# A minibinder against a bacterial WGR domain-containing protein

The surface this minibinder covered was mainly one face of a helix, where alanines lay among larger nonpolar and acidic side chains, flanked by a strand and an acidic loop. It belonged to a bacterial WGR domain-containing protein. All structures and outcomes below are model-based predictions, and none has been tested experimentally.

Target sequence: MLKLYKKEGDSLRYWEAWVHEGTLTVHWGTVGQTGEEKEQPIPPDEDPDMAIAEAAGPLVDQGYDEPDPDAMVTLVVQYPVEGKGSGHDLEKRVAVEELLTDALGWTGNGEVEGGELREQRLRVHCRVMDAEAGVRTAVEALDSEDLLEGASILLAHGDEEPKAVWPPAPPAPSSTS

Starting binder: MLTKEEKEFARYLEELRELAKKGNVGLAKIMFKIYARKLKDDEELYERLKKEFKEIIEEVKKR

Here is the predicted structure of the unmutated complex.
């Protein structure tokens, strides 16, 4: 598998390719949007990695490249759990991991790195290229599966402490007259 | 003698050398990205692949 990115004005473009059972799939678009895909067979004796590299050539010529490490942001989805968690909490962790893997993958916005169930928290860790789009994608995906209740989403840039960005802060109270 | 991971590393490096030697530097750079991603969980082999590939490219540029 190969994933490449290119900044175009205010947008970030993605291009990725992989081979499965002799079929090359290419998927591309704007980060945060589902994008487009195309499939084609490769010759049965062709090295899958070479097929991917040959498909990537025109994109590299256009300025696509690996992500800048400083451009990636940690996105954490977390839930409170009682005690050490239950089997239900473990099923929830797996469901959230799978849901976010699909949602971030199909919008070209990074990947799930893993999950944990410890210290009275369920956490799923992601690395994303566009934090704002990533939060929007995560909220929409979680809501669609009735997993948004009790969730919070945190962002961490570099080595900074994660900061909550979902739910949004309540509006400041108006002065009473 | 060699582990499975060290055999794959040697194969990756040999392919990169052959591509660069044939003048396919652009393709060699792309293949390097693919191989490097496969080694991402082995920092020692990843850093070694990076170093060796840099030397390969510098040798080709001298010609």
């Amino acid at each position: 598998m190969l994933k490449l990115y290119k900044k175009e004005g205010d947008s970030l473009r993605y291009w990725e390719a992989w081979v499965h059972e002799g079929t090359l799939t290419v998927h591309w678009g704007t980060v945060g949007q589902t994008g487009e895909e195309k499939e084609q067979p490769i010759p049965p004796d062709e090295d899958p990695d070479m097929a991917i590299a040959e498909a990537a050539g025109p994109l590299v010529d256009q300025g696509y490249d690996e992500p800048d490490p400083d451009a990636m942001v940690t996105l954490v989805v977390q839930y409170p759990v009682e005690g050490k968690g239950s089997g239900h909490d473990l099923e929830k962790r797996v469901a959230v991991e799978e849901l976010l893997t699909d949602a971030l993958g199909w919008t070209g916005n990074g990947e799930v790195e893993g999950g944990e169930l410890r210290e009275q928290r369920l956490r799923v860790h992601c690395r994303v290229m566009d934090a704002e789009a990533g939060v929007r994608t995560a909220v929409e995906a979680l809501d669609s599966e009735d997993l948004l209740e009790g969730a919070s989403i945190l962002l961490a840039h570099g080595d900074e402490e994660p900061k909550a960005v979902w739910p949004p802060a309540p509006p400041a109270p108006s002065s009473t007259s | 003698m060699l582990t499975k991971e060290e055999k794959e590393f040697a194969r990756y490096l040999e392919e990169l050398r052959e591509l660069a030697k044939k003048g396919n530097v652009g393709l060699a750079k792309i293949m390097f990205k693919i191989y490097a991603r496969k080694l991402k969980d082995d920092e020692e082999l990843y850093e070694r692949l990076k170093k060796e590939f840099k030397e390969i490219i510098e040798e080709v540029k001298k010609r």

The binder made contact chiefly through its second helix. Each round applied three replacements to the working design, the best binder so far, so no outcome could be assigned to one replacement alone.

## The nonpolar center and its charged rim

In round 1, E15S, I30L and I34L sharply lowered predicted binding. Binder Ile30 had rested on target Ala53, Ala56 and Val60, and Ile34 on target Leu2, Asp49, Ile52 and Ala53; Glu15 had no steady contact. No reliable pose emerged. Leucine branches farther from the backbone than isoleucine, so shape may have mattered even with greasiness preserved.

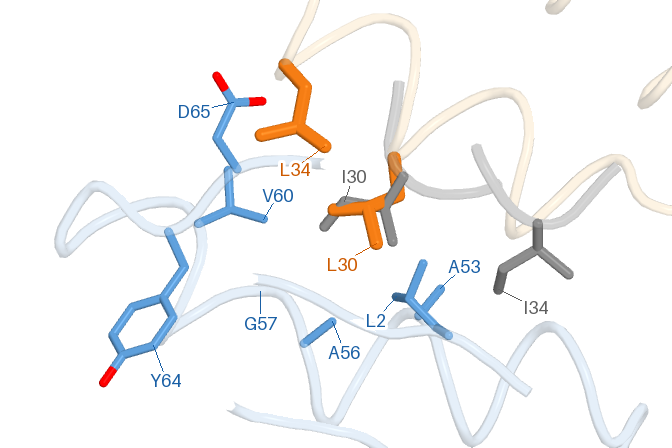
I30L and I34L near target Leu2, Ala53, Ala56 and Val60, with old side chains gray, new ones orange and target residues blue. Dashes in these pictures mark polar contacts in a single prediction; the text follows the consensus of the predictions, so the two can differ.

Per the model, round 2's L27S, I30F and Y35H probably cost a great deal of affinity. Binder Leu27 had covered target Met50, Ala53 and Glu54, while Tyr35 only grazed target Asp49. The variant could not be placed with confidence. Serine offered less nonpolar surface, and phenylalanine may have been too bulky against the target helix.

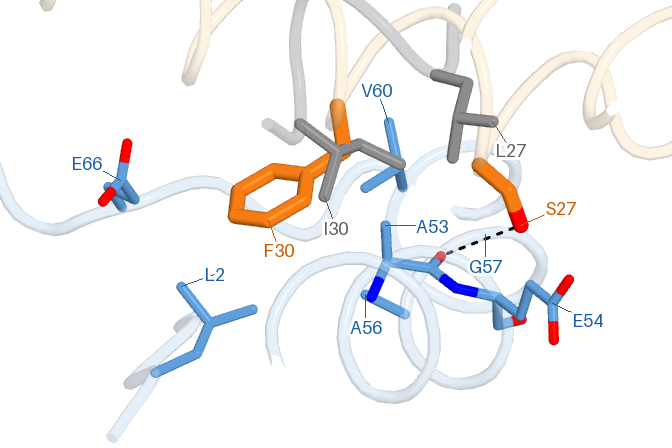
I30F and L27S near target Ala53, Glu54, Ala56 and Val60.

Under M31V, K33R and I34R in round 3, computed affinity fell steeply. Binder Met31 had lain across target Asp49, Met50 and Ala53, and Lys33 had formed salt bridges with target Asp65 and Glu66. The pose became uncertain. Arginine preserved the charge at 33, but at 34 it brought one into largely nonpolar surroundings.

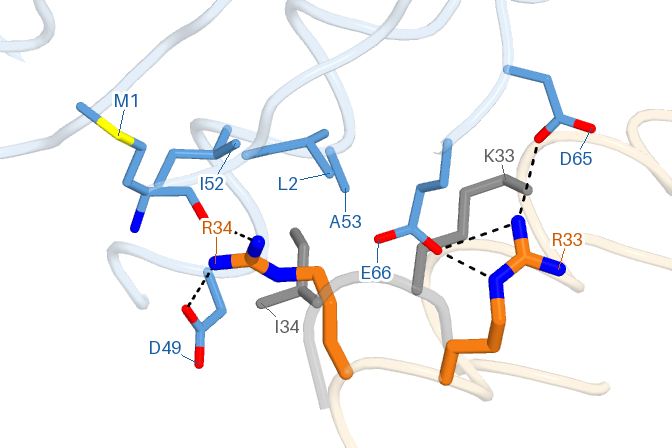
I34R and K33R near target Leu2, Asp49, Ile52, Asp65 and Glu66.

Round 4's L13I, N24K and K40L made the binder a weaker predicted partner. Binder positions 13 and 24 had no steady contact before or after, and position 40 lost only a glancing touch on target Glu111. The contacts did not explain the decline.

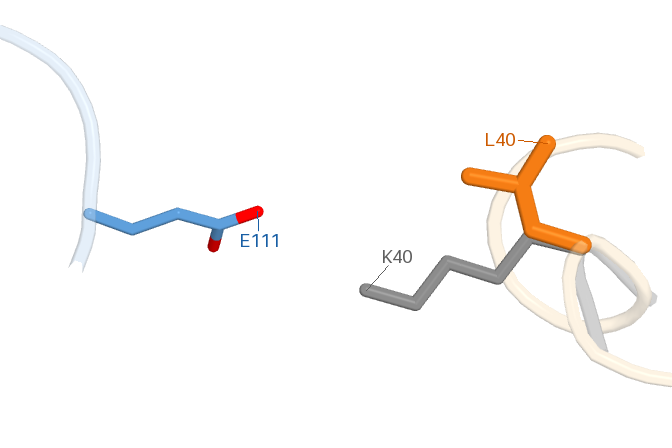
K40L beside target Glu111.

Round 5, with L19F, M31A and R37M, gave a binder modelled as far looser than the working design. Binder Leu19 and Met31 had both leaned on target Met50, while Arg37 brushed target Met1 and Lys3. No dependable pose remained. Alanine presumably could not fill the space methionine had occupied.

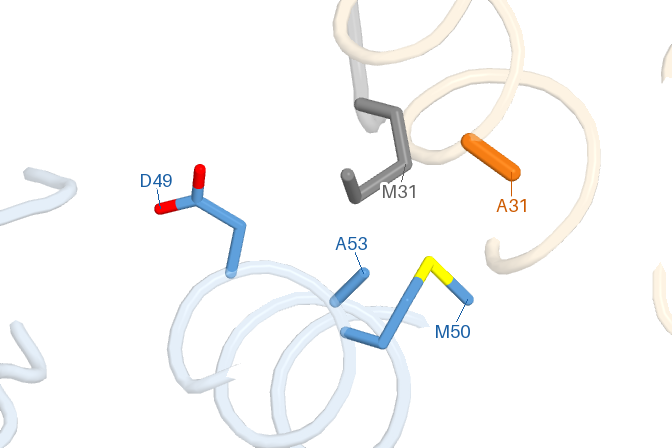
M31A near target Asp49, Met50 and Ala53.

It would seem that L19V, K33A and K40D, in round 6, left predicted affinity much lower. The model found no convincing placement. Valine shortened the side chain that had reached target Met50, and alanine could not pair with target Asp65 or Glu66. Aspartate at binder position 40 also added negative charge facing an acidic partner.

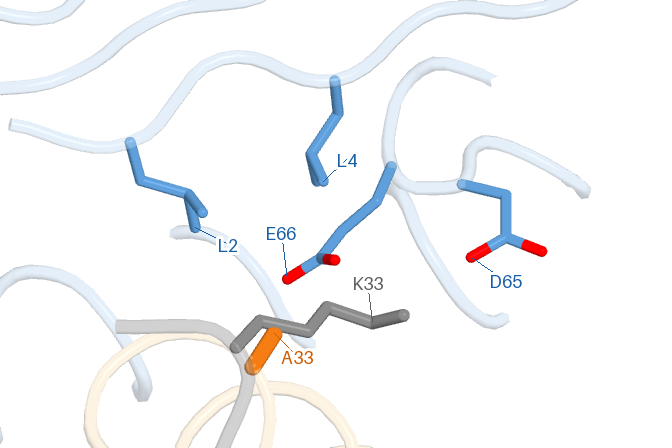
K33A near target Leu2, Asp65 and Glu66.

## The helix face around target Ala53

In round 7, L27T, I30V and V60A raised predicted binding, and this variant became the working design. Binder Thr27 kept contact with target Ala53 and Glu54 and added a hydrogen bond to the Ala53 backbone. Val30 sat against target Leu2 and Ala53, while the binder's own position 60 stayed out of contact.

The pose shifted as well. The backbone of binder Gly26 hydrogen-bonded to target Asp61, and Lys29 met target Val60. In exchange, binder Leu19, Lys33 and Ile34 lost their packing on target Met50, Glu66 and Leu2, respectively. The smaller side chains plausibly let the helix settle where the new hydrogen bonds could form.

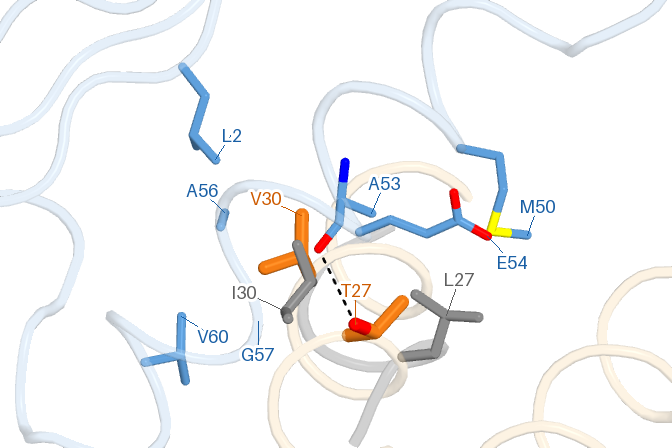
I30V and L27T near target Leu2, Ala53, Glu54 and Val60.

According to the model, round 8's N24K, T27V and V30I probably reduced affinity. Binder Lys24 gained a salt bridge with target Glu54, and Ile30 added contacts with target Ala56 and Val60. Val27 packed as threonine had but, lacking a hydroxyl, lost the bond to target Ala53. That bond may have been worth more than the added contacts.

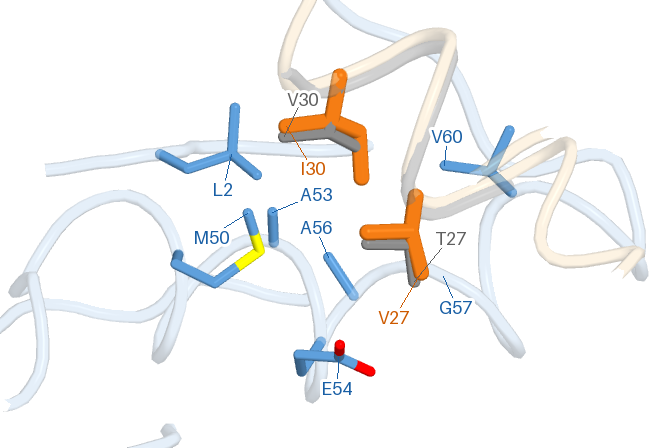
V30I and T27V near target Ala53, Glu54, Ala56 and Val60.

With T27D, K29R and K38M in round 9, expected affinity dropped a long way. No trustworthy pose was found. Aspartate put a negative charge where binder Thr27 had touched target Glu54, and methionine could not reproduce Lys38's salt bridge to target Asp49. Arginine also altered the side chain that had lain on target Val60.

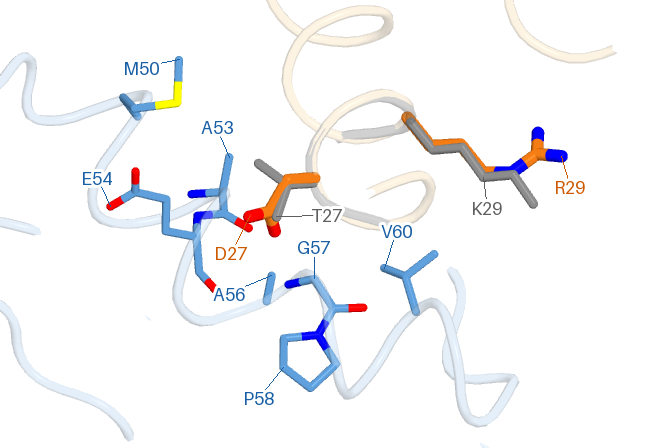
T27D and K29R near target Ala53, Glu54 and Val60, with the variant laid onto the earlier design's pose.

Round 10's T27V, M31A and K40A rendered the binder far less potent in the model. Binder Val27 again lacked the hydrogen bond, and Ala31 kept target Met50 but lost Asp49 and Ala53. Binder Val30 gained target Ala56, Lys29 left target Val60, and position 40 made no steady contact either way. Thinner packing at 31 may have compounded the missing bond.

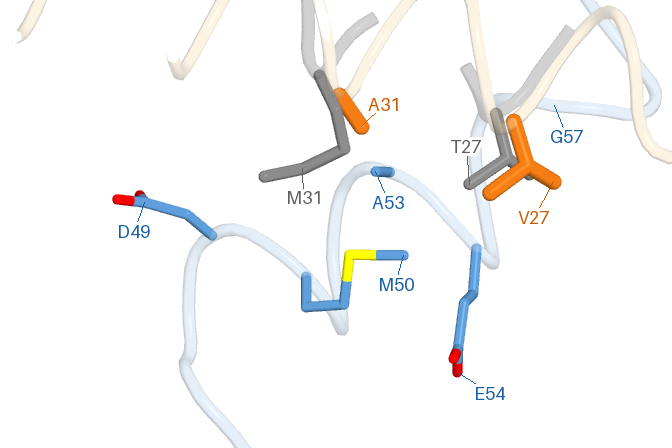
T27V and M31A near target Asp49, Met50, Ala53 and Glu54.

Round 11, with E15Y, T27K and V30F, produced a binder predicted to be much looser. Binder Glu15 had only skimmed target Met50, but Thr27 and Val30 had both sat on target Ala53. The placement became unreliable, perhaps because lysine and phenylalanine needed more room than that close approach allowed.

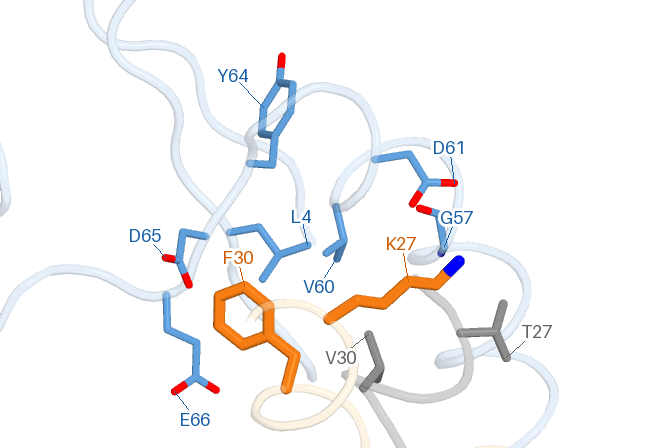
V30F and T27K with target Val60, Asp61, Tyr64 and Glu66.

## The acidic loop around target Glu66

It appeared that N24K, K33N and R63Q, in round 12, left computed affinity higher, and all three were carried into the working design. Binder Lys24 formed a salt bridge with target Glu54, where asparagine had made no steady contact. Asn33 traded lysine's two salt bridges for a hydrogen bond and packing against target Glu66, while position 63 stayed off the interface.

In this design, binder Arg37 also paired with target Glu66, so a short neutral amide may have suited a site shared with arginine. N24K had already appeared in two losing rounds, showing why a replacement must be judged with its companions.

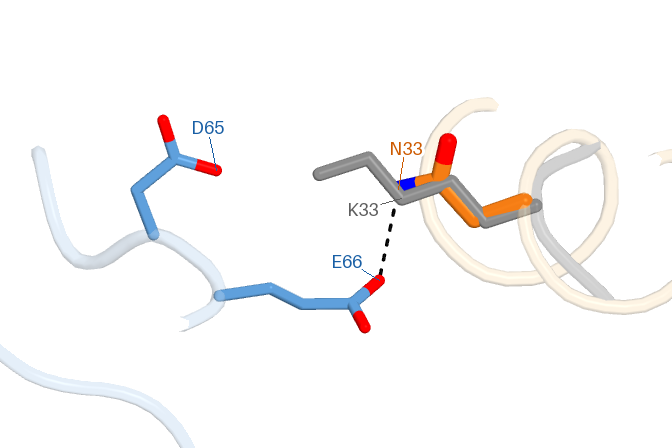
K33N beside target Asp65 and Glu66.

Round 13 introduced G26P, N33V and R37L, which greatly weakened predicted binding. Binder Pro26 touched target Gly57 and Asp61 but, with no backbone NH to donate, lost glycine's hydrogen bond. Val33 only packed against target Glu66, and Leu37 lost the salt bridge to it. Binder Thr27 lost its hydrogen bond too, and Val30 moved from target Leu2 toward Ala56 and Val60. Nonpolar contact apparently could not make up for these polar links.

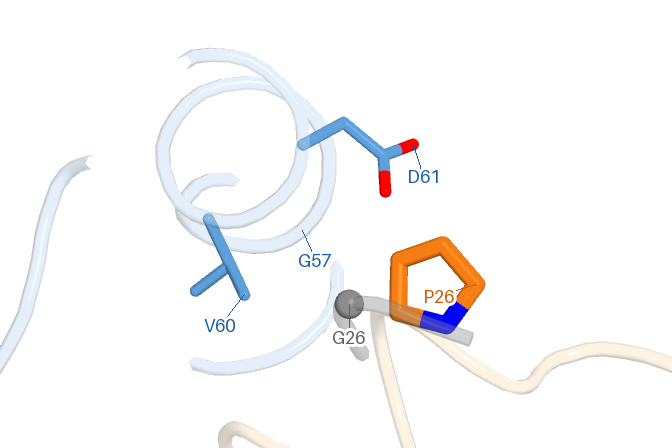
G26P near target Gly57, Val60 and Asp61.

Per the model, round 14's E15M, N33D and R37L probably lowered affinity. Binder Met15 rested on target Met50 as glutamate had. Asp33, however, placed a like charge beside target Glu66 just as Leu37 removed the positive partner, a combination likely to be repulsive. Binder Lys38 also lost its salt bridge to target Asp49.

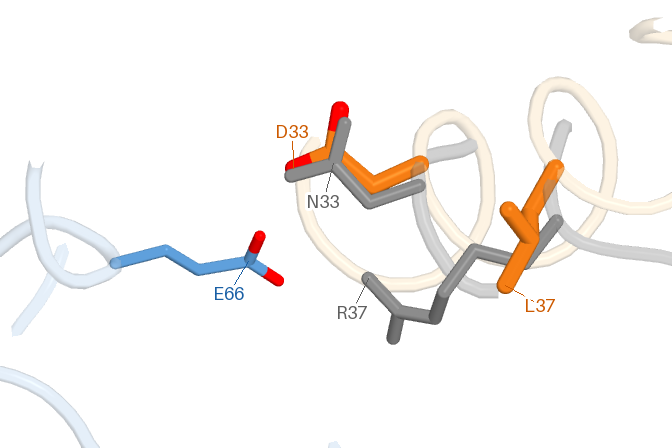
N33D and R37L beside target Glu66.

## Along the target helix, from Asp49 to the loop

Under L19I, G26P and K29V in round 15, modelled affinity moved far downward. The binder took a different pose: Ile19 lost leucine's contact with target Met50, Pro26 left target Asp61 and merely grazed Leu2 and Glu66, and Val29 lay on target Ala53 instead of Val60. Losing the Gly26 hydrogen bond may have helped unseat the helix.

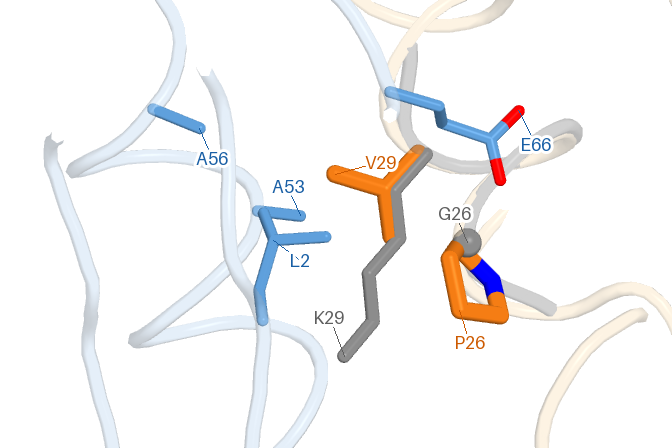
G26P and K29V near target Leu2, Ala53, Ala56 and Glu66, with the old binder laid onto the new pose.

Round 16's G26N, V30I and M31I left the binder far weaker in the prediction. Binder Asn26 still hydrogen-bonded to target Asp61 and touched Gly57 and Val60. Ile30 exchanged target Leu2 for Ala56 and Val60, and Ile31 kept methionine's partners. Yet binder Thr27 lost its hydrogen bond, Lys29 left target Val60, and Glu15 came near the like-charged target Asp47. Added bulk at 26 and 30 may have nudged the helix out of position.

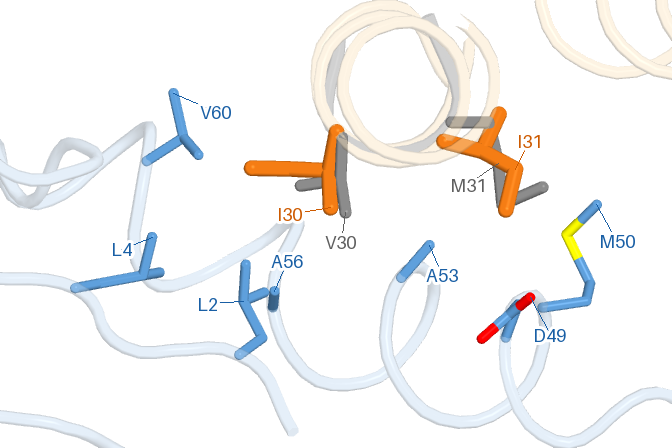
V30I and M31I near target Leu2, Met50, Ala53, Ala56 and Val60.

Round 17, with L19F, G26R and M31W, yielded a binder expected to be far looser than the working design. No credible pose emerged. All three side chains grew, at positions that had met target Met50, Asp61 and Ala53, so crowding was a reasonable suspect.

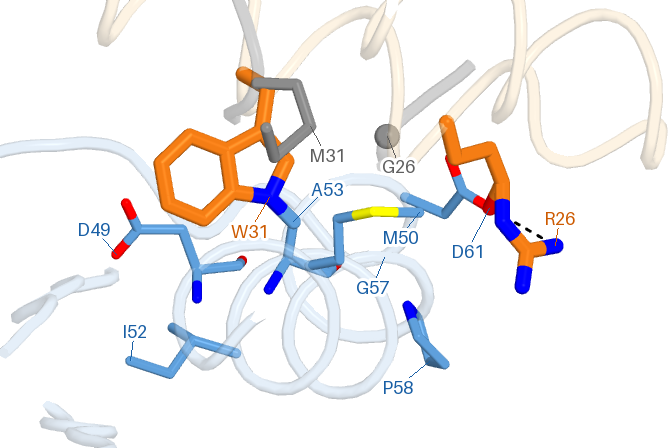
M31W and G26R near target Asp49, Met50, Ala53 and Asp61.

It would seem that E5R, T27V and N33K, in round 18, left predicted affinity lower. Binder position 5 had no steady contact in either form. Lys33 regained salt bridges with target Asp65 and Glu66 in place of asparagine's hydrogen bond, while Val27 once more lost the bond to target Ala53. The restored charge pairs evidently did not compensate.

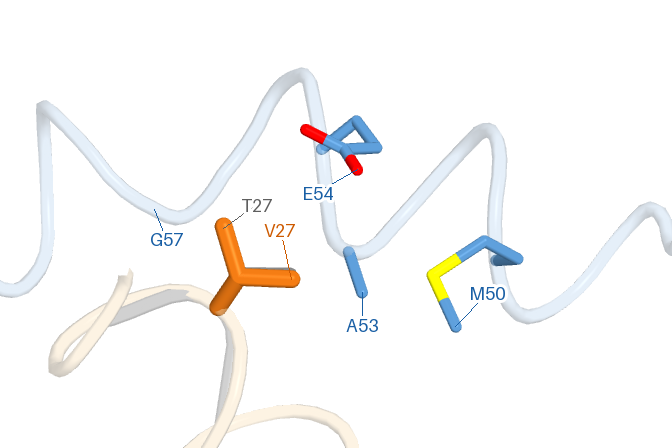
T27V near target Met50, Ala53, Glu54 and Gly57.

## The whole interface

The best design was that of round 12, carrying N24K, L27T, I30V, K33N, V60A and R63Q. Its predicted binding was far better than the starting binder's, and its interface was modelled with confidence.

Final binder: MLTKEEKEFARYLEELRELAKKGKVGTAKVMFNIYARKLKDDEELYERLKKEFKEIIEEAKKQ

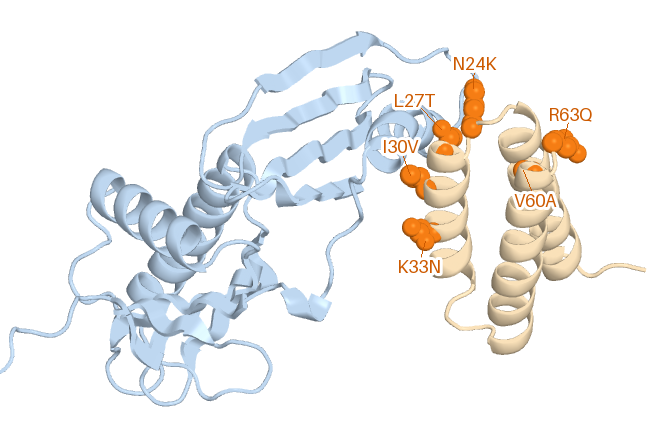
The final complex, with the target pale blue, the binder pale orange and side chains that differ from the start as orange spheres.

At the center, the predictions favored compact binder residues: Gly26 with its backbone bonded to target Asp61, Thr27 bonded to the target Ala53 backbone, and Val30 against target Leu2 and Ala53. Longer side chains supplied the surrounding packing, with binder Met31 across target Asp49, Met50 and Ala53, Glu15 and Leu19 on target Met50, Lys29 on target Val60, and Ile34 on target Asp49.

At the acidic rim, they favored positive or hydrogen-bonding partners: binder Lys24 for target Glu54, Lys38 for target Asp49, and Asn33 with Arg37 for target Glu66. With the caution that replacements were always tried together, the predictions argued against bulk at binder positions 26 and 30, removing the hydroxyl at 27, replacing Met31, and putting negative charge at 27 or 33.